# Interface mutations in a nanobody against a plasmid stabilization protein

The target is a plasmid stabilization protein, or one domain of it, from unclassified Elusimicrobiota. The site is a largely helical surface bordered by an N-terminal strand.

Target sequence: MRIRYLTSFTRTFEYLSQQEQTKTADTISELVNFLDKKTHPSKGLGVKKLRKNLYEVRVNIKTRILFKILPDLIAFVIIGSHDEIKRYLNNL

Starting nanobody: QVQLVESGGGLVRTGGSLRLSCAASGSKTRILLAKWYRQAPGLQREWIATILYPVVPFYASSVEGRFTGSRENEETVYLYLNNLEPEDTAVYYCEVFRDGSGNKYWGQGTQVTVSS

Here is the predicted structure of the unmutated complex.
């Protein structure tokens, strides 16, 4: 399974605090292990489907990652709050 | 407690290649997130690569296509520098985070010198 980080993701990632970056990295690690190996996450990974091929995963109470699952590819799209992700989706 | 060691620098001619490494010395260190930076004399430190699990890094535009980051295991990351130019001369640093706490670790850097 291939992974791609879109420019919108890297831009939002780089503006996160160091602590939030490490929490985001930890969340991505668990998500990819779950999707690639189908292992059960020990932490109760908070994944929700938003529409076809489009999902979010929770990093903490205020921060989420929007990602796509496509054939043989996971594309990370943006990091943001609930409202920021909602605005992104409304402008698709 | 944790000591990171960057290594693999040296003197190389234009067009040459080097492999930098960043590894824990002493205590074991799981690398959750690694970032490579470089600092040339008289300039500010420049971000050049981020190695985010899984092992698909992303890069600054100035080095994209020439530098490749990778992870050997949970304790060691590499940066392959290809098609080196004199402008790549700098001290290269690895910044490492072990967990979600945000605590970071640095080494002393490794010097890369590219001669024309």
């Amino acid at each position: 399974m291939r992974i791609r980080y879109l420019t919108s993701f890297t831009r939002t990632f780089e503006y996160l605090s160091q602590q939030e970056q490490t929490k985001t990295a930890d969340t991505i690690s668990e998500l990819v292990n779950f999707l690639d190996k189908k292992t059960h996450p020990s932490k109760g990974l908070g994944v929700k489907k938003l529409r076809k091929n489009l999902y979010e995963v929770r990093v903490n109470i205020k921060t989420r990652i929007l990602f796509k699952i496509l054939p043989d590819l996971i594309a990370f799209v943006i990091i943001g709050s609930h409202d920021e992700i909602k605005r992104y989706l409304n402008n698709l | 407690q944790v000591q990171l060691v960057e290594s693999g620098g040296g003197l190389v001619r234009t067009g040459g290649s080097l492999r930098l490494s960043c590894a824990a010395s002493g205590s074991k260190t799981r690398i959750l997130l690694a970032k490579w930076y470089r600092q040339a004399p008289g300039l500010q430190r420049e971000w050049i690569a981020t190695i985010l699990y899984p092992v698909v890094p992303f890069y600054a535009s100035s080095v994209e296509g020439r530098f490749t980051g990778s992870r050997e295991n949970e304790e060691t990351v590499y940066l392959y520098l290809n098609n080196l130019e004199p402008e790549d001369t700098a001290v290269y640093y690895c910044e490492v985070f072990r967990d979600g706490s945000g605590n970071k670790y640095w080494g002393q850097g490794t010097q890369v010198t590219v001669s024309s």

All structures and binding effects described here are computed, not measured. Numbering is sequential along each chain, and residues belong to the nanobody unless labelled as the target's.

## Gly102→Ala

The predicted verdict on Gly102→Ala is reduced binding relative to the starting design. The backbone of Gly102, in CDR3, hydrogen-bonds to target Thr22, whereas the candidate cannot be placed reliably. In this starting arrangement, a methyl group may disturb the loop.

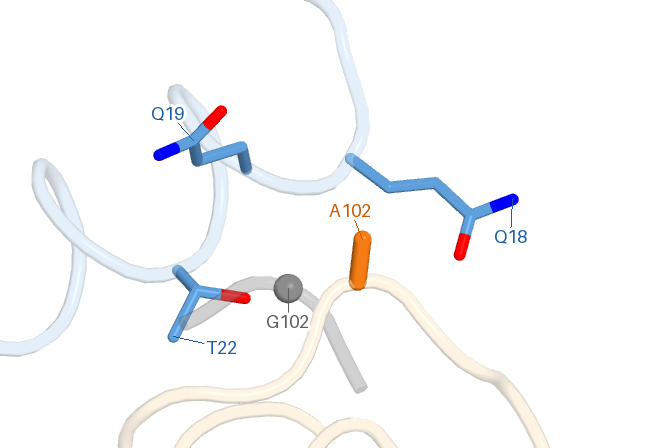
Gly102→Ala near target Gln18, Gln19 and Thr22, with the old side chain gray, the new one orange and target residues blue. In every panel, a dashed line is a polar contact in that particular model; the text goes by what most predictions agree on, which may be fewer bonds.

## Pro57→Ile + Phe97→Tyr + Asp99→Ser

Taken together, these mutations appear to favor modelled binding, and they are carried forward. In CDR2, Ile57 reaches target Thr10 and Phe13, where proline has no stable contact. Tyr97 retains phenylalanine's contacts with target Gln18 and Thr22. Asp99 only grazes target Thr22, whereas Ser99 hydrogen-bonds to target Asp26. Added nonpolar contact and relief of charge repulsion may both help, but the pose shifts and no mutation is isolated.

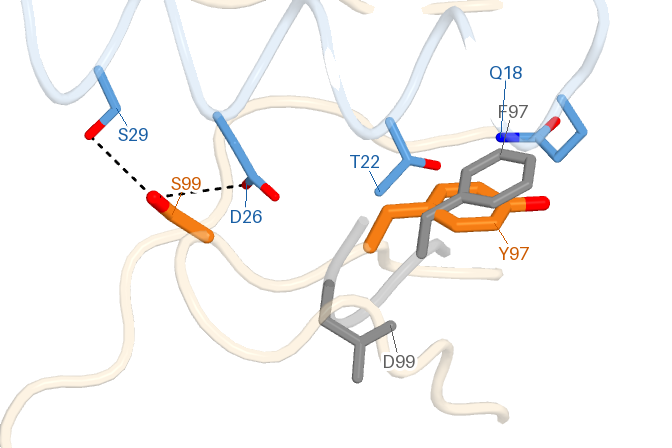
Phe97→Tyr and Asp99→Ser beside target Gln18, Thr22, Asp26 and Ser29.

## Tyr53→Asp + Pro54→Thr + Tyr97→His

This candidate is predicted to associate less readily than the running best. Positions 53 and 54 both lose target Ile3, and Asp53 touches target Tyr5 without the former backbone hydrogen bond. His97 trades target Gln18 for a hydrogen bond to target Asp26. The shifted pose also costs Ile57 its contacts, suggesting that lost packing outweighs the gains.

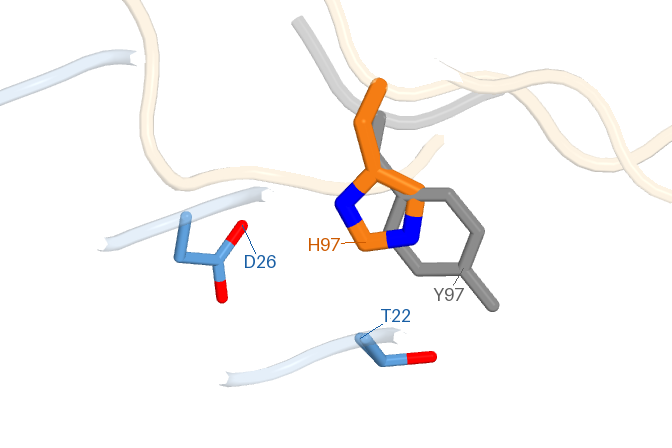
Tyr97→His near target Thr22 and Asp26, with the old binder overlaid on the new pose.

## Leu32→Tyr + Leu33→Glu + Leu52→Glu

The computed verdict is greatly reduced binding, with no dependable pose. In the running best, Leu52 of CDR2 nestles among target Tyr5, Phe9, Phe13 and Ala25. In CDR1, Leu32 meets target Ala25 and Ser29, and Leu33 meets target Phe13 and Gln21. Burying carboxylates against this largely nonpolar surface is probably costly.

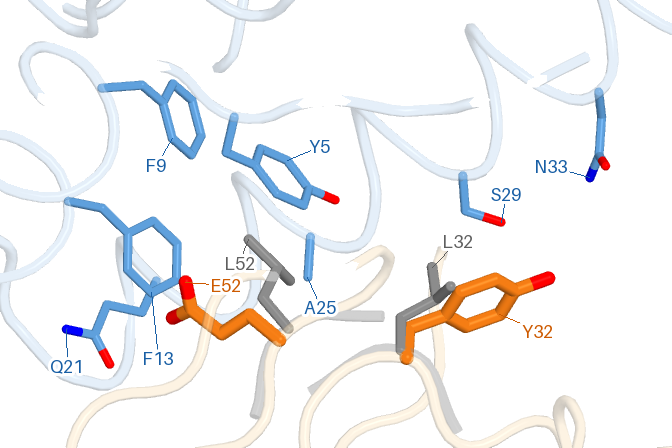
Leu52→Glu and Leu32→Tyr overlaid on the earlier pose, near target Tyr5, Phe9, Phe13, Ala25 and Ser29.

## Arg30→Asn + Leu52→Ser + Tyr97→Phe

As a set, these mutations appear to disfavor predicted binding strongly, and no credible complex emerges. Asparagine may be too short to keep Arg30's hydrogen bond to target Asn33, and serine too small and polar to fill Leu52's place among the target aromatics.

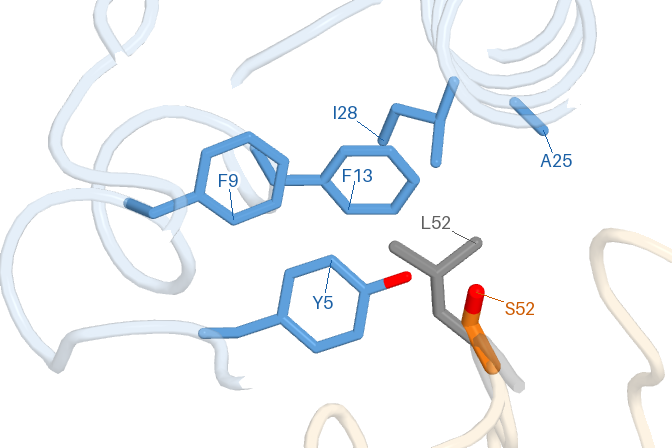
Leu52→Ser overlaid on the earlier pose, among target Tyr5, Phe9, Phe13, Ala25 and Ile28.

## Lys35→His + Leu52→Thr + Ser99→Ala

This variant is expected to associate far less readily than the running best, and its placement is uncertain. The mutations jeopardize Lys35's hydrogen bonds to target Gln18 and Gln21, shorten the side chain at 52, and remove the hydroxyl facing target Asp26. Any of these could contribute.

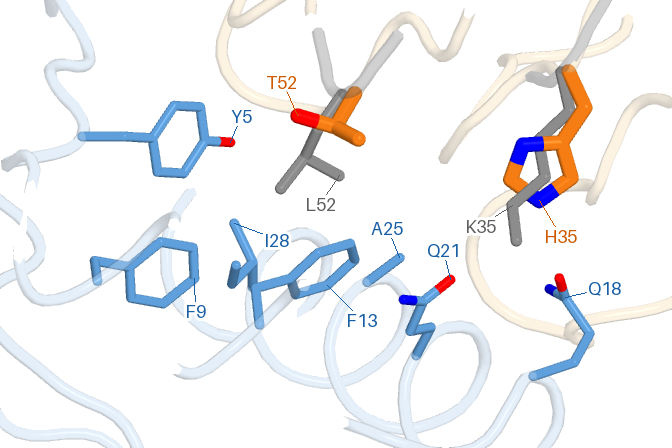
Leu52→Thr and Lys35→His overlaid on the earlier pose, near target Tyr5, Phe13, Gln18 and Gln21.

## Leu52→Phe + Tyr97→Met + Ser99→Tyr

The predicted verdict is sharply reduced binding, without a trustworthy pose. Phenylalanine may crowd the target aromatics around Leu52, and tyrosine may not fit where Ser99 bonds to target Asp26. Methionine also removes the ring lying against target Gln18 and Thr22.

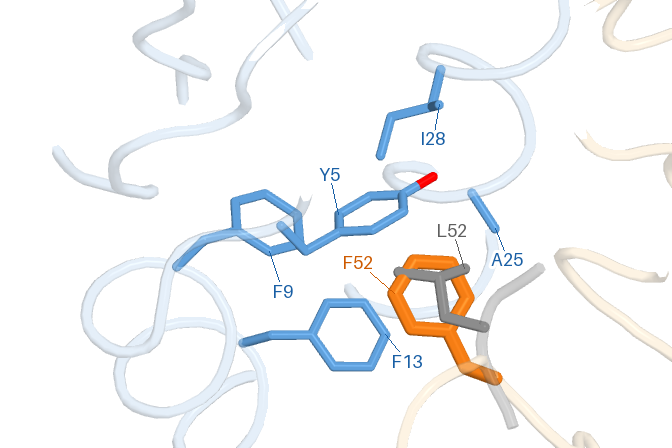
Leu52→Phe among target Tyr5, Phe9, Phe13, Ala25 and Ile28.

## Tyr53→Phe + Val55→Thr + Phe58→Tyr

Jointly, these conservative mutations appear to disfavor computed binding. Phe53 keeps the backbone hydrogen bond to target Tyr5 but loses target Ile3, and Thr55 gives up valine's glancing contact. Tyr58 gains a hydrogen bond to the backbone of target Thr10. However, the pose shifts, separating Leu33 and Lys35 from target Gln21, which may offset that gain.

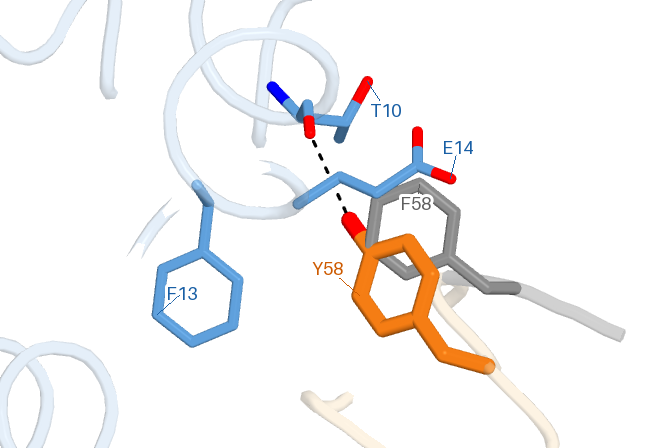
Phe58→Tyr beside target Thr10, Phe13 and Glu14.

## Leu32→Trp + Leu33→Gln + Tyr97→Lys

The candidate is predicted to associate much less readily than the running best and finds no convincing orientation. Tryptophan may be too bulky beside target Ala25 and Ser29. Flexible polar side chains may also poorly replace Leu33 against target Phe13 and Tyr97 against target Thr22.

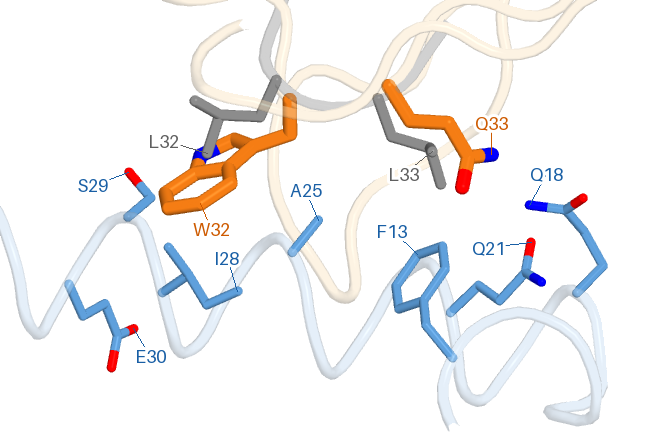
Leu32→Trp and Leu33→Gln overlaid on the earlier pose, near target Phe13, Gln21, Ala25 and Ser29.

## Val55→Ile + Tyr97→Thr + Gly100→His

The modelled verdict is reduced binding, with the pose unresolved. Val55 and Gly100 merely brush target Tyr5 and Asp26, respectively. Losing the Tyr97 ring against target Gln18 and Thr22 is thus a plausible cause, though added bulk elsewhere could matter.

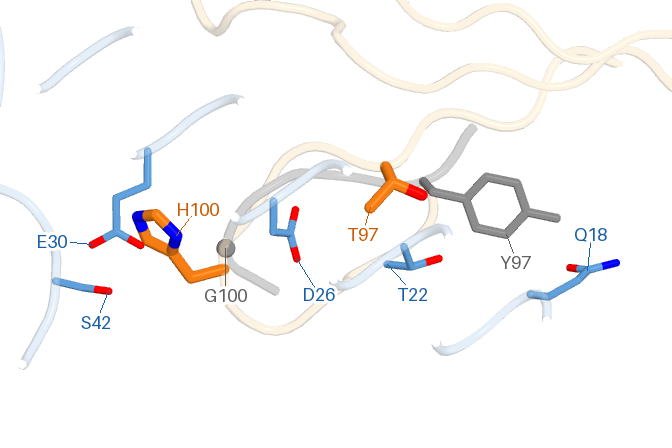
Tyr97→Thr and Gly100→His near target Gln18, Thr22 and Asp26.

## Leu32→Gln + Tyr53→Phe + Ile57→Tyr

In combination, these mutations appear to disfavor predicted binding heavily. They alter contacts with target Ala25 and Ser29 (Leu32), target Ile3 (Tyr53), and target Thr10 and Phe13 (Ile57). Tyrosine may overfill position 57, but without a reliable structure the cause remains open.

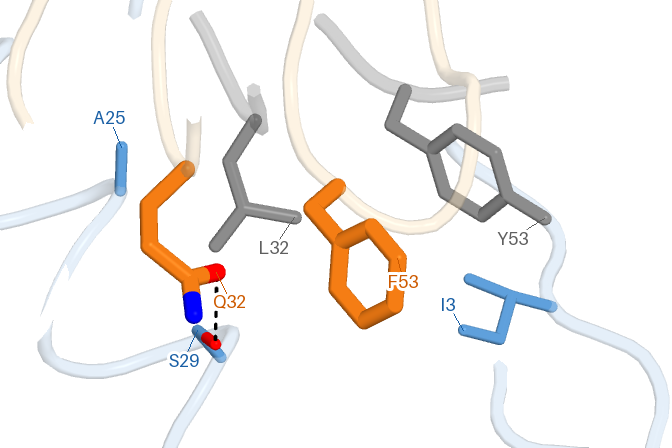
Leu32→Gln and Tyr53→Phe near target Ile3, Ala25 and Ser29.

## Leu52→Lys + Tyr53→Phe + Gly102→Tyr

This variant is computed to associate about as readily as the running best, which is retained. The pose is different: Lys52 leaves the aromatic cluster for a salt bridge with target Asp26, Phe53 disengages, and Tyr102 gains contact with target Thr22. Leucine thus seems dispensable in another binding mode, which does not imply that its nonpolar site accepts a charge.

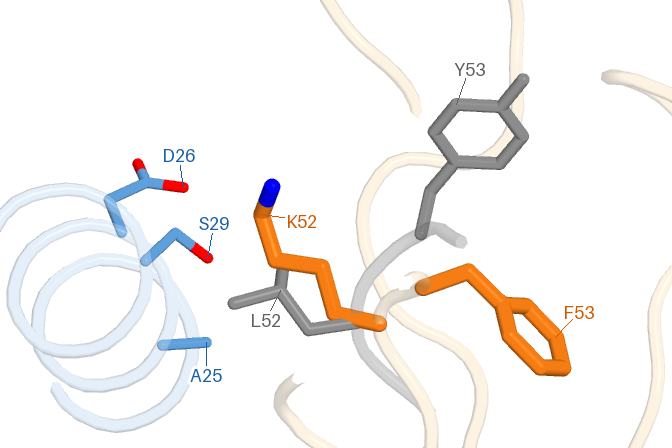
Leu52→Lys and Tyr53→Phe near target Ala25, Asp26 and Ser29, with the old binder overlaid on the new pose.

## Pro54→Ser + Gly100→Ser + Gly102→Asp

The predicted verdict is greatly improved binding, and this candidate becomes the running best. Direct contacts do not explain it: Ser54 touches target Ile3 less than proline does, and neither Ser100 nor Asp102 engages the target consistently. Elsewhere, Leu52 gains target Ile28 and takes over the backbone hydrogen bond to target Tyr5 from Tyr53. The mutations may act through loop conformation.

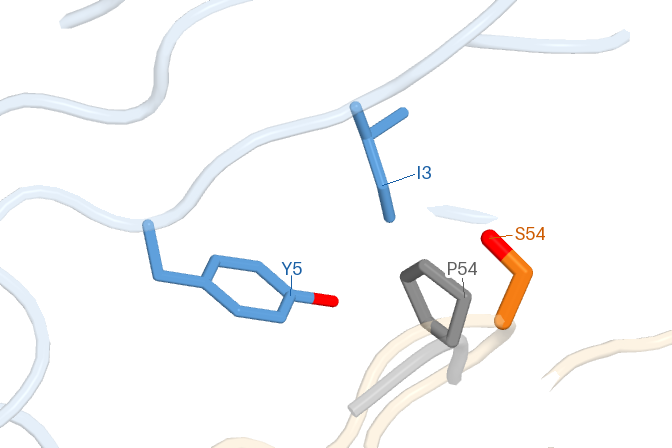
Pro54→Ser beside target Ile3 and Tyr5.

## Leu32→Asn + Phe58→Met + Arg98→Asp

Taken together, these mutations appear to disfavor modelled binding strongly. Asn32 turns leucine's contacts with target Asp26 and Ser29 into hydrogen bonds. Met58 keeps phenylalanine's partners, target Thr10, Phe13 and Glu14, while Asp98 loses a marginal contact with target Thr22. These differences hardly explain so large a drop, but the missing ring or the reversed charge might.

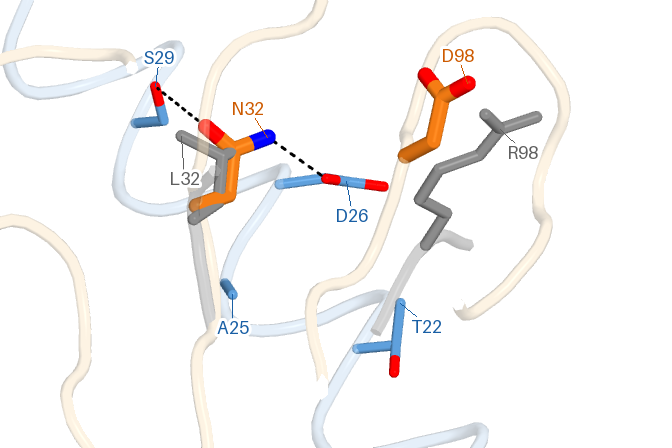
Leu32→Asn and Arg98→Asp near target Thr22, Ala25, Asp26 and Ser29.

## Leu33→Gly

The Leu33→Gly variant is predicted to associate far less readily than the running best. Leucine rests against target Gln21, whereas glycine makes no lasting contact. The pose shifts, pulling Leu32 off target Ala25 and Asp26 and breaking Lys35's hydrogen bond to target Gln18. Leu33 therefore seems to help seat CDR1.

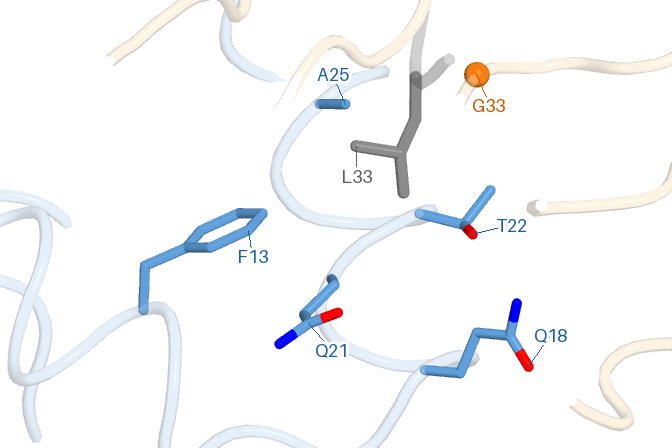
Leu33→Gly near target Phe13, Gln18, Gln21, Thr22 and Ala25.

## Leu32→Asn

The computed verdict on Leu32→Asn is improved binding, and the mutation is kept. Asparagine preserves the contact with target Ala25 and hydrogen-bonds to target Asp26 and Ser29, suggesting that a compact amide suits this polar patch. Leu33 and Tyr97 also gain target Thr22. The earlier loss involving Asn32 therefore probably arises from Phe58→Met, Arg98→Asp or the combination.

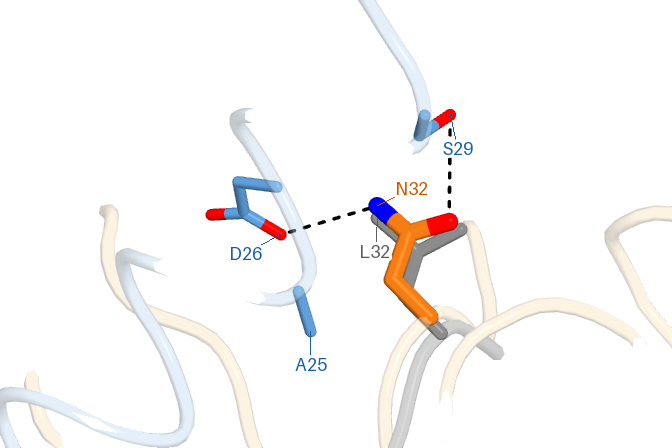
Leu32→Asn beside target Ala25, Asp26 and Ser29.

## Final design and target preferences

The best design carries Leu32→Asn + Pro54→Ser + Pro57→Ile + Phe97→Tyr + Asp99→Ser + Gly100→Ser + Gly102→Asp. It is predicted to bind far better than the start, with a confidently modelled interface.

Final nanobody: QVQLVESGGGLVRTGGSLRLSCAASGSKTRINLAKWYRQAPGLQREWIATILYSVVIFYASSVEGRFTGSRENEETVYLYLNNLEPEDTAVYYCEVYRSSSDNKYWGQGTQVTVSS

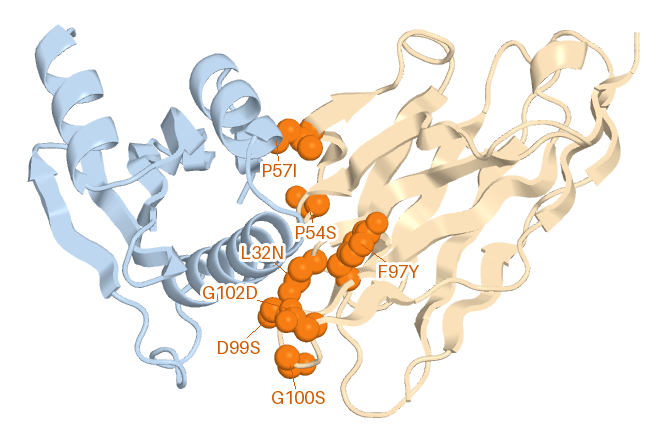
The final complex, with the target pale blue, the nanobody pale orange and mutated side chains as orange spheres.

The predictions favor a hydrophobic CDR2. Leu52 and Ile57 cover target Tyr5, Phe9 and Phe13, Phe58 lies against target Thr10, Phe13 and Glu14, and Tyr53 and Val55 reach target Ile3. On the polar helical face, they favor small hydrogen-bonding side chains near target Asp26 (Asn32 and Ser99), together with Leu33 against target Gln21, Lys35 bonded to target Gln18, and an aromatic ring at 97. Ser54, Ser100 and Asp102 are favored as a group, apparently indirectly.

The predictions argue against removing the Leu33 side chain and, in this pose, against making position 52 polar or bulkier. They also discourage large aromatics at 32 or 99 and replacement of Phe58. Apart from Leu33, these cautions rest on combined mutations and remain tentative.